# A nanobody against an archaeal plasmid stabilization protein

Target, a plasmid stabilization protein from unclassified Euryarchaeota: MARFAVVIHPRFPKELEAIKRAGRKDIAGRILPALRLLEQDPFQARPGLDIKPLAIAGGSVFRLRVGDYRILYEVDVASKKVFVTTLFHRGRGSRQ

Starting nanobody: EVQLVESGGGLVQAGGSLRLSCVASGITFKNNIVAWYRQPPGNERDWVATIDSKGKAYADSVKGRFTVSRDNAKNTLYLQMNSLEPEDTATYYCWDASKNIWGQGTLVTVSS

The site spans target loops carrying Arg3, Phe4, Asp41, Phe43, Gln44 and Gly58 to Ser60, strand residues Lys52, Pro53, Phe62 and Lys80, and helical Val77 and Ala78. Numbering runs sequentially along each chain, without an antibody scheme.

All structures and binding outcomes here are computed, not measured. Each mutant is made from, and compared with, the best design so far, called the baseline.

## CDR1 and CDR2

Is I33M, in CDR1, affinity-enhancing, affinity-reducing or affinity-neutral?

Result: Affinity-enhancing, as predicted, so it becomes the baseline. Like isoleucine, Met33 packs against target Phe43, Gly59 and Ser60 and forms a backbone hydrogen bond with Gly58. It trades target Val77 for Phe62 and Val75, while binder Asn32 leaves Gly58. An unbranched, nonpolar chain may fit this hydrophobic patch more easily.

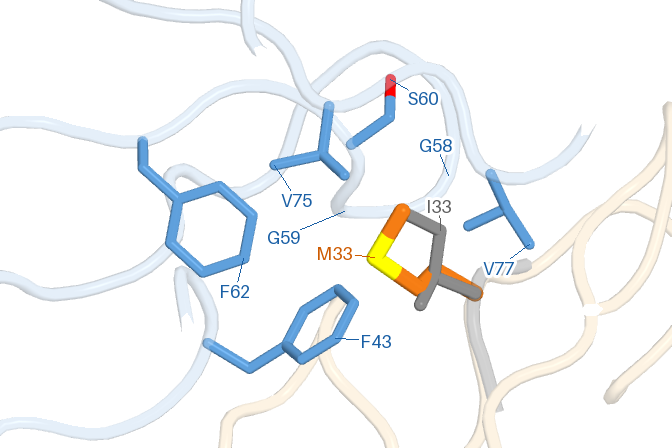
I33M near target Phe43, Phe62 and Val75, with the old side chain gray, the new one orange and target residues blue. In every panel, a dashed line is a polar contact in that particular model; the discussion ignores those that don't recur across predictions.

Is the binder improved by N32H with G55T?

Result: It appears not; predicted binding worsens sharply, with no reliable pose. Binder Asn32 only grazes target Gly58, and binder Gly55 only grazes Val77 and Ala78. Such light contacts do not explain the loss, and either change could be responsible.

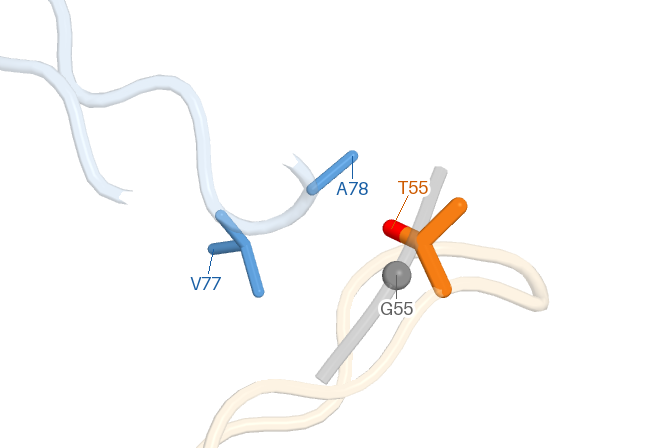
G55T beside target Val77 and Ala78.

Is the M33Y and D52Q mutant expected to keep, gain or lose binding?

Result: It is likely to lose a great deal, and the model cannot place it confidently. A bulky, polar-tipped ring replaces Met33 in the hydrophobic patch, while a longer chain replaces Asp52 against target Val77. Crowding is plausible at either position.

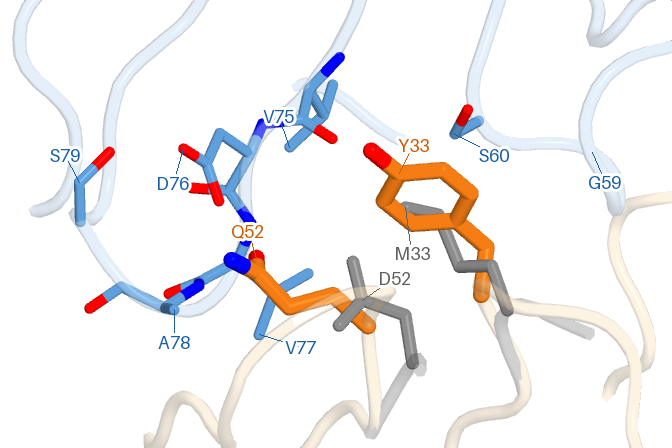
M33Y and D52Q overlaid on the baseline pose, near target Ser60, Val75 and Val77.

## CDR3 and CDR2

Would N100R, in CDR3, outcompete the baseline?

Result: Plausibly not; they look evenly matched in the model, and Asn100 stays. Arginine keeps the packing on target Pro53, adds a hydrogen bond to its backbone and touches target Lys52. Binder Ala97 also reaches Pro53. However, arginine and lysine are both positive, and their repulsion may cancel these gains.

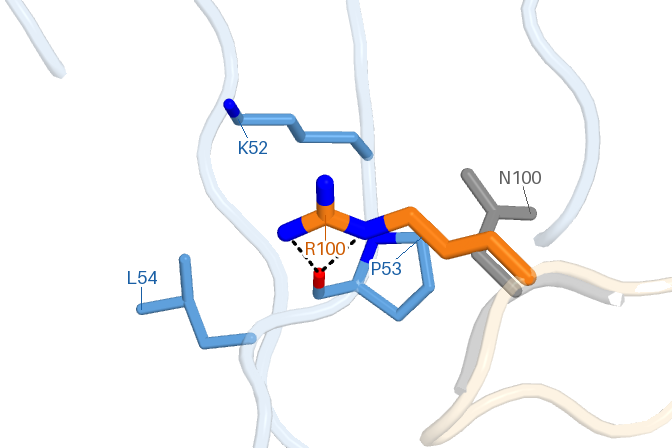
N100R beside target Lys52, Pro53 and Leu54.

How would K54M with N100M change the interaction?

Result: It is predicted to weaken it greatly, leaving no dependable pose. Binder Lys54 lies at the fringe of target Asp76 and Ala78, and Asn100 rests on target Pro53. Losing a positive charge near Asp76 might matter, but the two changes cannot be separated.

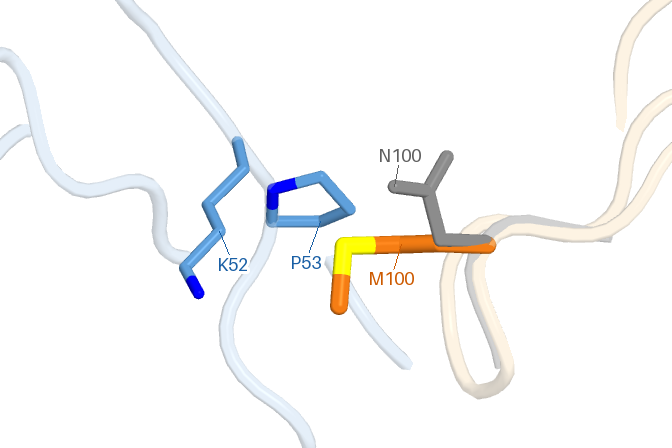
N100M overlaid on the baseline pose, beside target Lys52 and Pro53.

Do T50P and G55P together enhance affinity, reduce it or leave it alone?

Result: They strongly reduce predicted affinity, and the pose becomes uncertain. Binder Thr50 normally packs against target Phe43 and Val77. Proline restricts the backbone and removes its hydrogen-bond donor, so either change could distort CDR2.

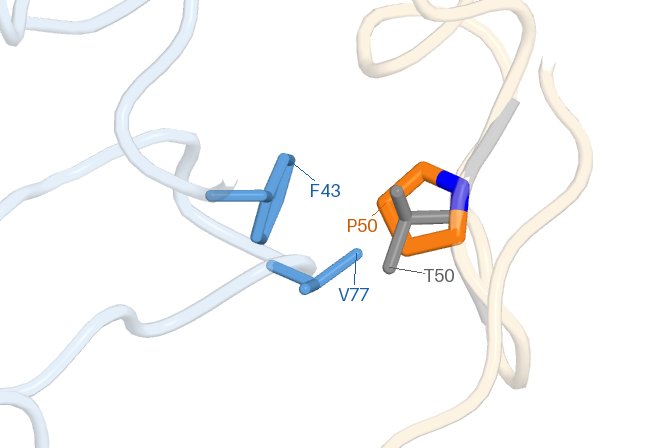
T50P overlaid on the baseline pose, beside target Phe43 and Val77.

## The loops facing target Gly58 and Val77

Is the binder improved by M33S?

Result: It appears not; computed binding worsens. Serine keeps the backbone hydrogen bond to target Gly58 but loses all of methionine's packing, including that on Phe43, Phe62 and Val75. The hydrogen bond alone seems unable to make up for an unfilled hydrophobic patch.

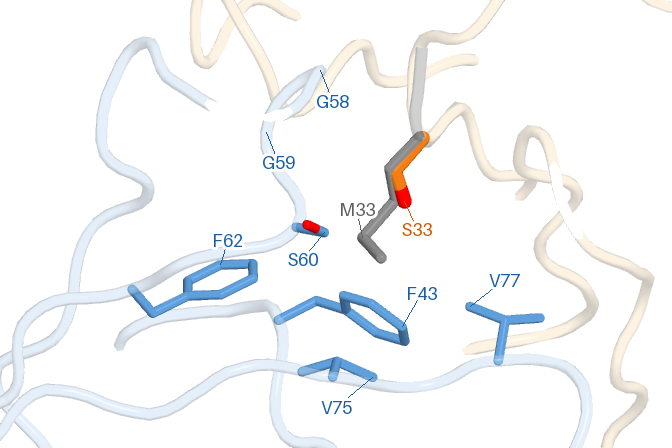
M33S near target Phe43, Gly58, Phe62 and Val75.

Should D52N, in CDR2, keep, gain or lose binding?

Result: It is predicted to gain binding and becomes the baseline. Both side chains pack on target Val77. Binder Met33 shifts from target Phe62 to Val77, and binder Trp47 picks up target Lys80. In the starting design Asp52 sits close to target Asp76, so a neutral residue of similar shape may relieve repulsion.

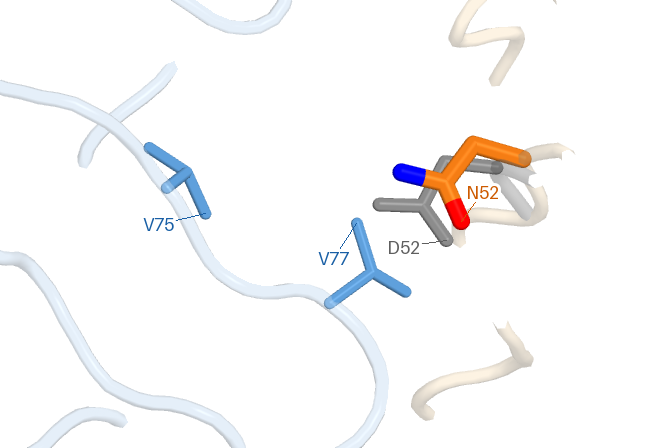
D52N beside target Val75 and Val77.

Would N31H, in CDR1, outcompete the baseline?

Result: Plausibly not; the predictions are about level, and Asn31 stays. Either residue merely brushes target Gly58, which suggests this position contributes little. Binder Met33 regains target Phe62 without evident benefit.

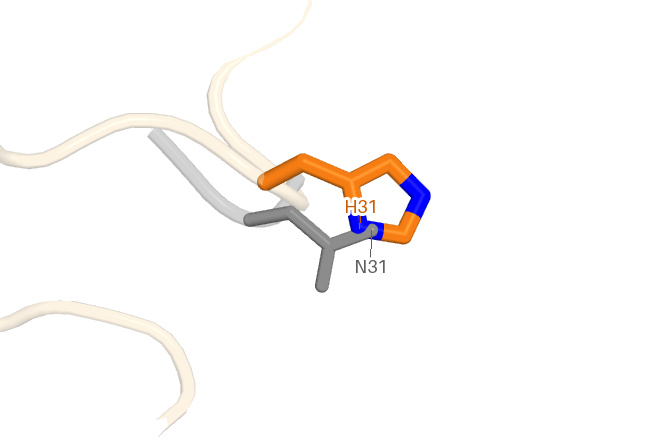
N31H, with no target residue close enough to be drawn.

How would G55A with A57H change the interaction?

Result: It would weaken it severely in the model, which finds no convincing pose. Binder Ala57 fits against target Val77 and Lys80, where histidine may be too large. Replacing Gly55 could also strain the CDR2 loop.

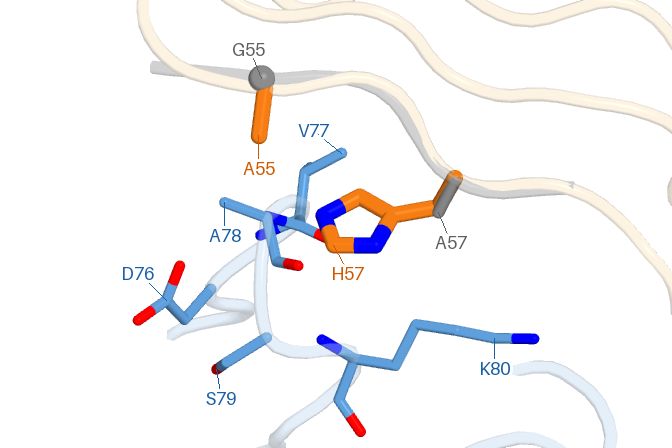
A57H and G55A overlaid on the baseline pose, near target Val77, Ala78 and Lys80.

Is M33L with V34S affinity-enhancing, affinity-reducing or affinity-neutral?

Result: Affinity-enhancing by prediction, and both changes enter the baseline. Leu33 keeps target Phe43, Ser60, Val77 and the Gly58 hydrogen bond, but gives up Val75. Binder Ala97 gains target Pro53. Neither valine nor serine at position 34 contacts the target steadily. Leucine may fit more snugly, or serine may help indirectly; neither can be credited alone.

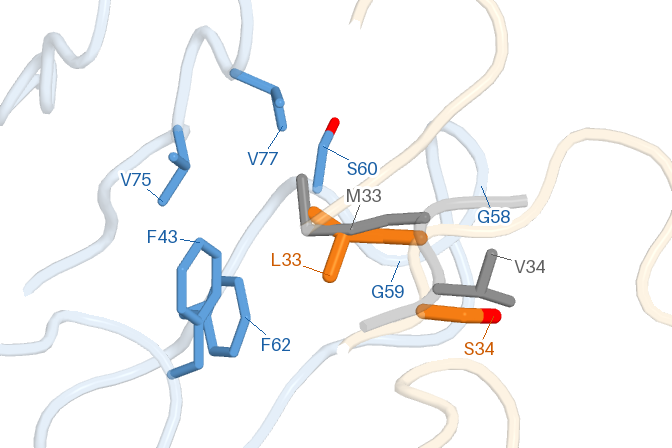
M33L and V34S near target Phe43, Ser60 and Val77.

## Around target Phe43 and Val77

Is the binder improved by W95M, in CDR3?

Result: It appears not; predicted binding worsens greatly. Trp95 spans target Phe43 and Phe62, whereas methionine reaches only Phe43. Binder Leu33 also loses target Ser60 and Val77, and Ala97 loses Pro53. The broad aromatic ring seems to support the packing around it.

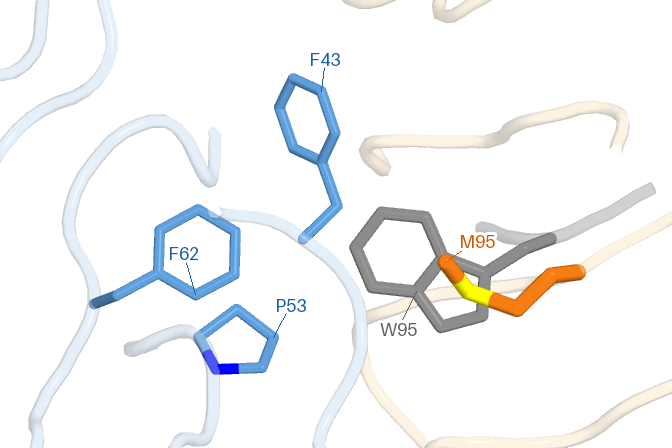
W95M beside target Phe43, Pro53 and Phe62.

Is S34L with N52D expected to keep, gain or lose binding?

Result: It is likely to lose binding. Position 34 still makes no steady target contact, and position 52 still touches target Val77. Binder Trp47 loses target Lys80 and Ala97 loses Pro53, although Trp95 gains Pro53 and Ser98 gains Gly58. Restoring the negative charge fits the earlier D52N result, but Leu34 may contribute too.

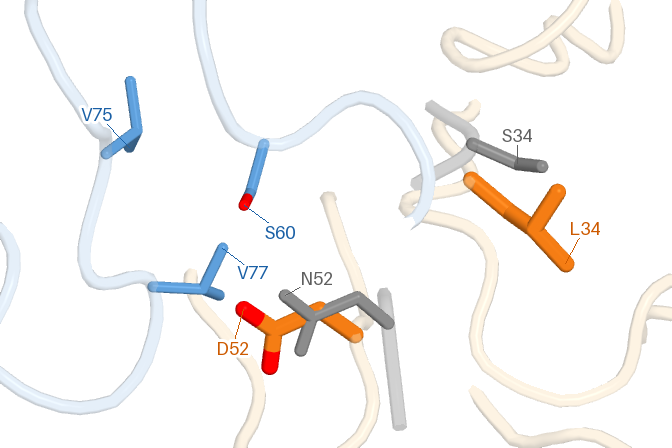
N52D and S34L near target Ser60, Val75 and Val77.

Would G55F outcompete the baseline?

Result: No, it is predicted to lose by a wide margin, with no trustworthy pose. This isolates Gly55, which hardly contacts target Val77 and Ala78. The loop may need glycine's backbone freedom or its lack of bulk, which would also fit the earlier threonine, proline and alanine mutants.

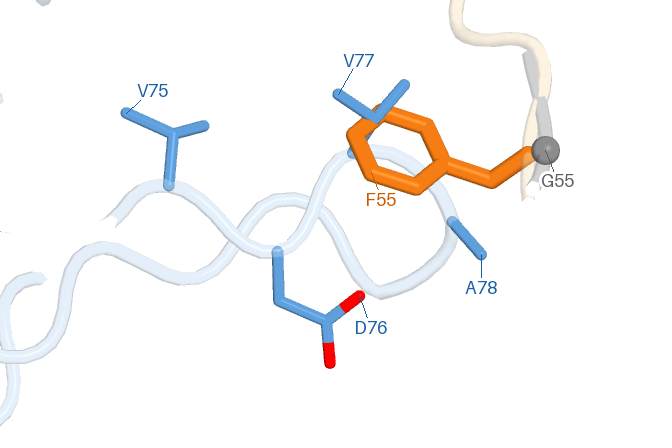
G55F overlaid on the baseline pose, near target Asp76, Val77 and Ala78.

How would W95I change the interaction?

Result: It is expected to weaken it drastically, and no pose is well supported. Isoleucine is hydrophobic but probably too short to bridge target Phe43 and Phe62. As with methionine, nonpolar character alone seems insufficient.

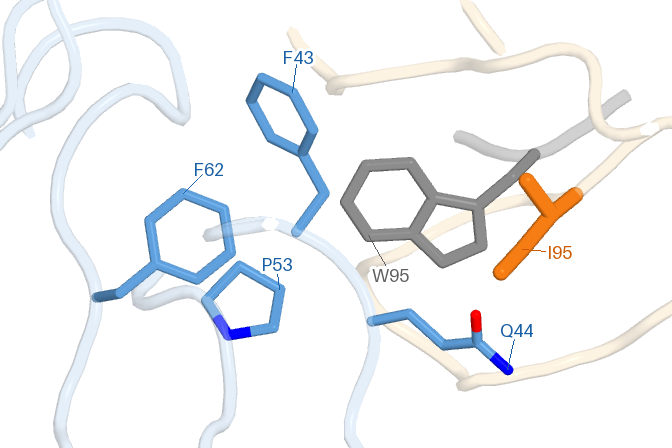
W95I near target Phe43, Gln44, Pro53 and Phe62.

Is L33P affinity-enhancing, affinity-reducing or affinity-neutral?

Result: Strongly affinity-reducing in the model, with the pose left unresolved. Leu33 packs on target Phe43, Ser60 and Val77 and bonds to Gly58 through its backbone. Proline has less reach and no backbone NH, so it may disturb both interactions.

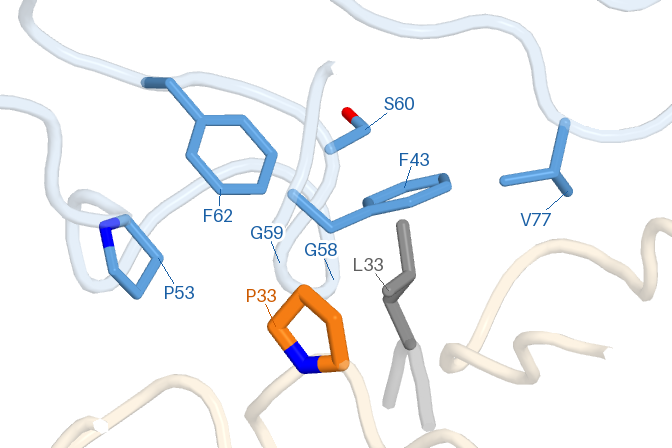
L33P near target Phe43, Gly58, Ser60 and Val77.

Is the binder improved by L33K?

Result: It appears not; computed binding falls steeply, without a credible pose. Lysine would bring a charge into leucine's place between target Phe43 and Val77, where shedding its water is probably costly.

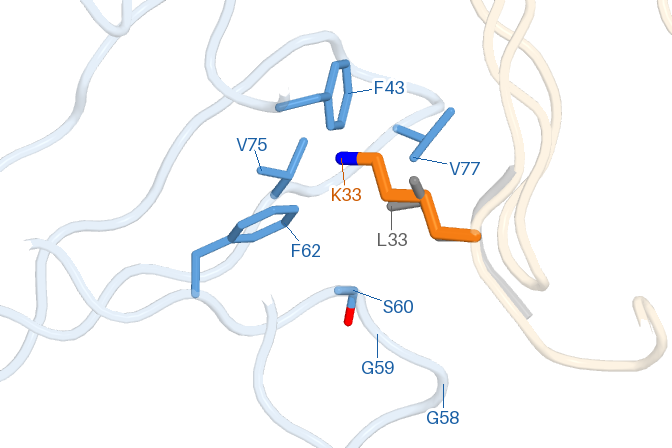
L33K overlaid on the baseline pose, near target Phe43, Phe62 and Val77.

Should L33F keep, gain or lose binding?

Result: It is predicted to lose heavily. Phenylalanine keeps leucine's packing partners and adds target Phe62 and Val75, but the Gly58 hydrogen bond disappears. Binder Tyr37, Trp47 and Asn52 lose target Gln44, Phe43 and Val77, respectively. The ring seems to wedge the surfaces apart, so more local contacts need not mean a better fit.

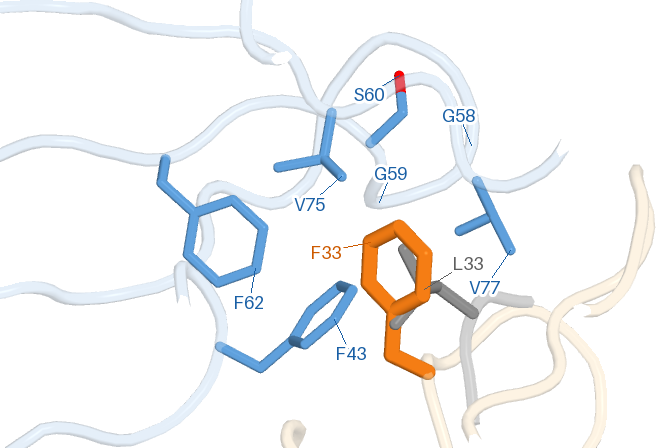
L33F among target Phe43, Gly58, Phe62, Val75 and Val77.

## What this target wants

The best design carries I33L, V34S and D52N. It has a confidently modelled interface and is predicted to bind far better than the start.

Final nanobody: EVQLVESGGGLVQAGGSLRLSCVASGITFKNNLSAWYRQPPGNERDWVATINSKGKAYADSVKGRFTVSRDNAKNTLYLQMNSLEPEDTATYYCWDASKNIWGQGTLVTVSS

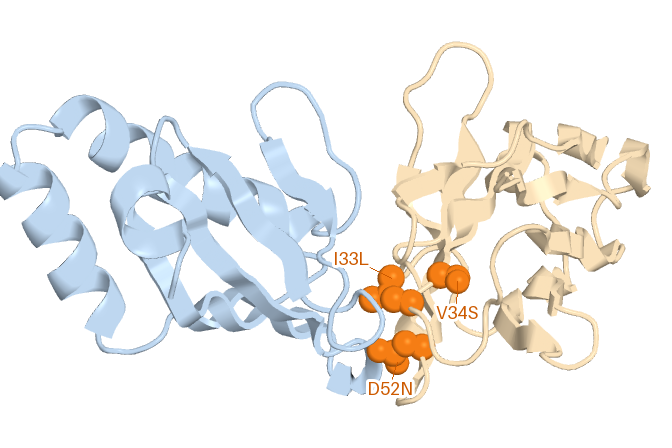
The final complex, with the target pale blue, the binder pale orange and side chains that differ from the start as orange spheres.

The predictions favor a hydrophobic core around target Phe43, Phe62 and Val77. Binder position 33 does best with a medium-sized nonpolar chain, leucine or methionine, that preserves the backbone hydrogen bond to target Gly58. Position 95 favors tryptophan. In CDR2, the preferences are neutral asparagine at 52 and glycine at 55. Thr50 and Ala57 also pack on the target, but are changed only in pairs, so their needs are less certain, as is the role of Ser34.

The framework contributes too, though it is untested. Binder Trp47 packs on target Arg3, Phe4, Phe43 and Lys80, and Tyr37 hydrogen-bonds to Asp41. Binder Asp46 and Asp60 form salt bridges with target Arg3 and Lys80, respectively.

The predictions argue against small polar, charged, aromatic or proline residues at 33, smaller aliphatic chains at 95, negative charge at 52 and replacing Gly55. Histidine at 31 and arginine at 100 are tolerated but bring no predicted gain.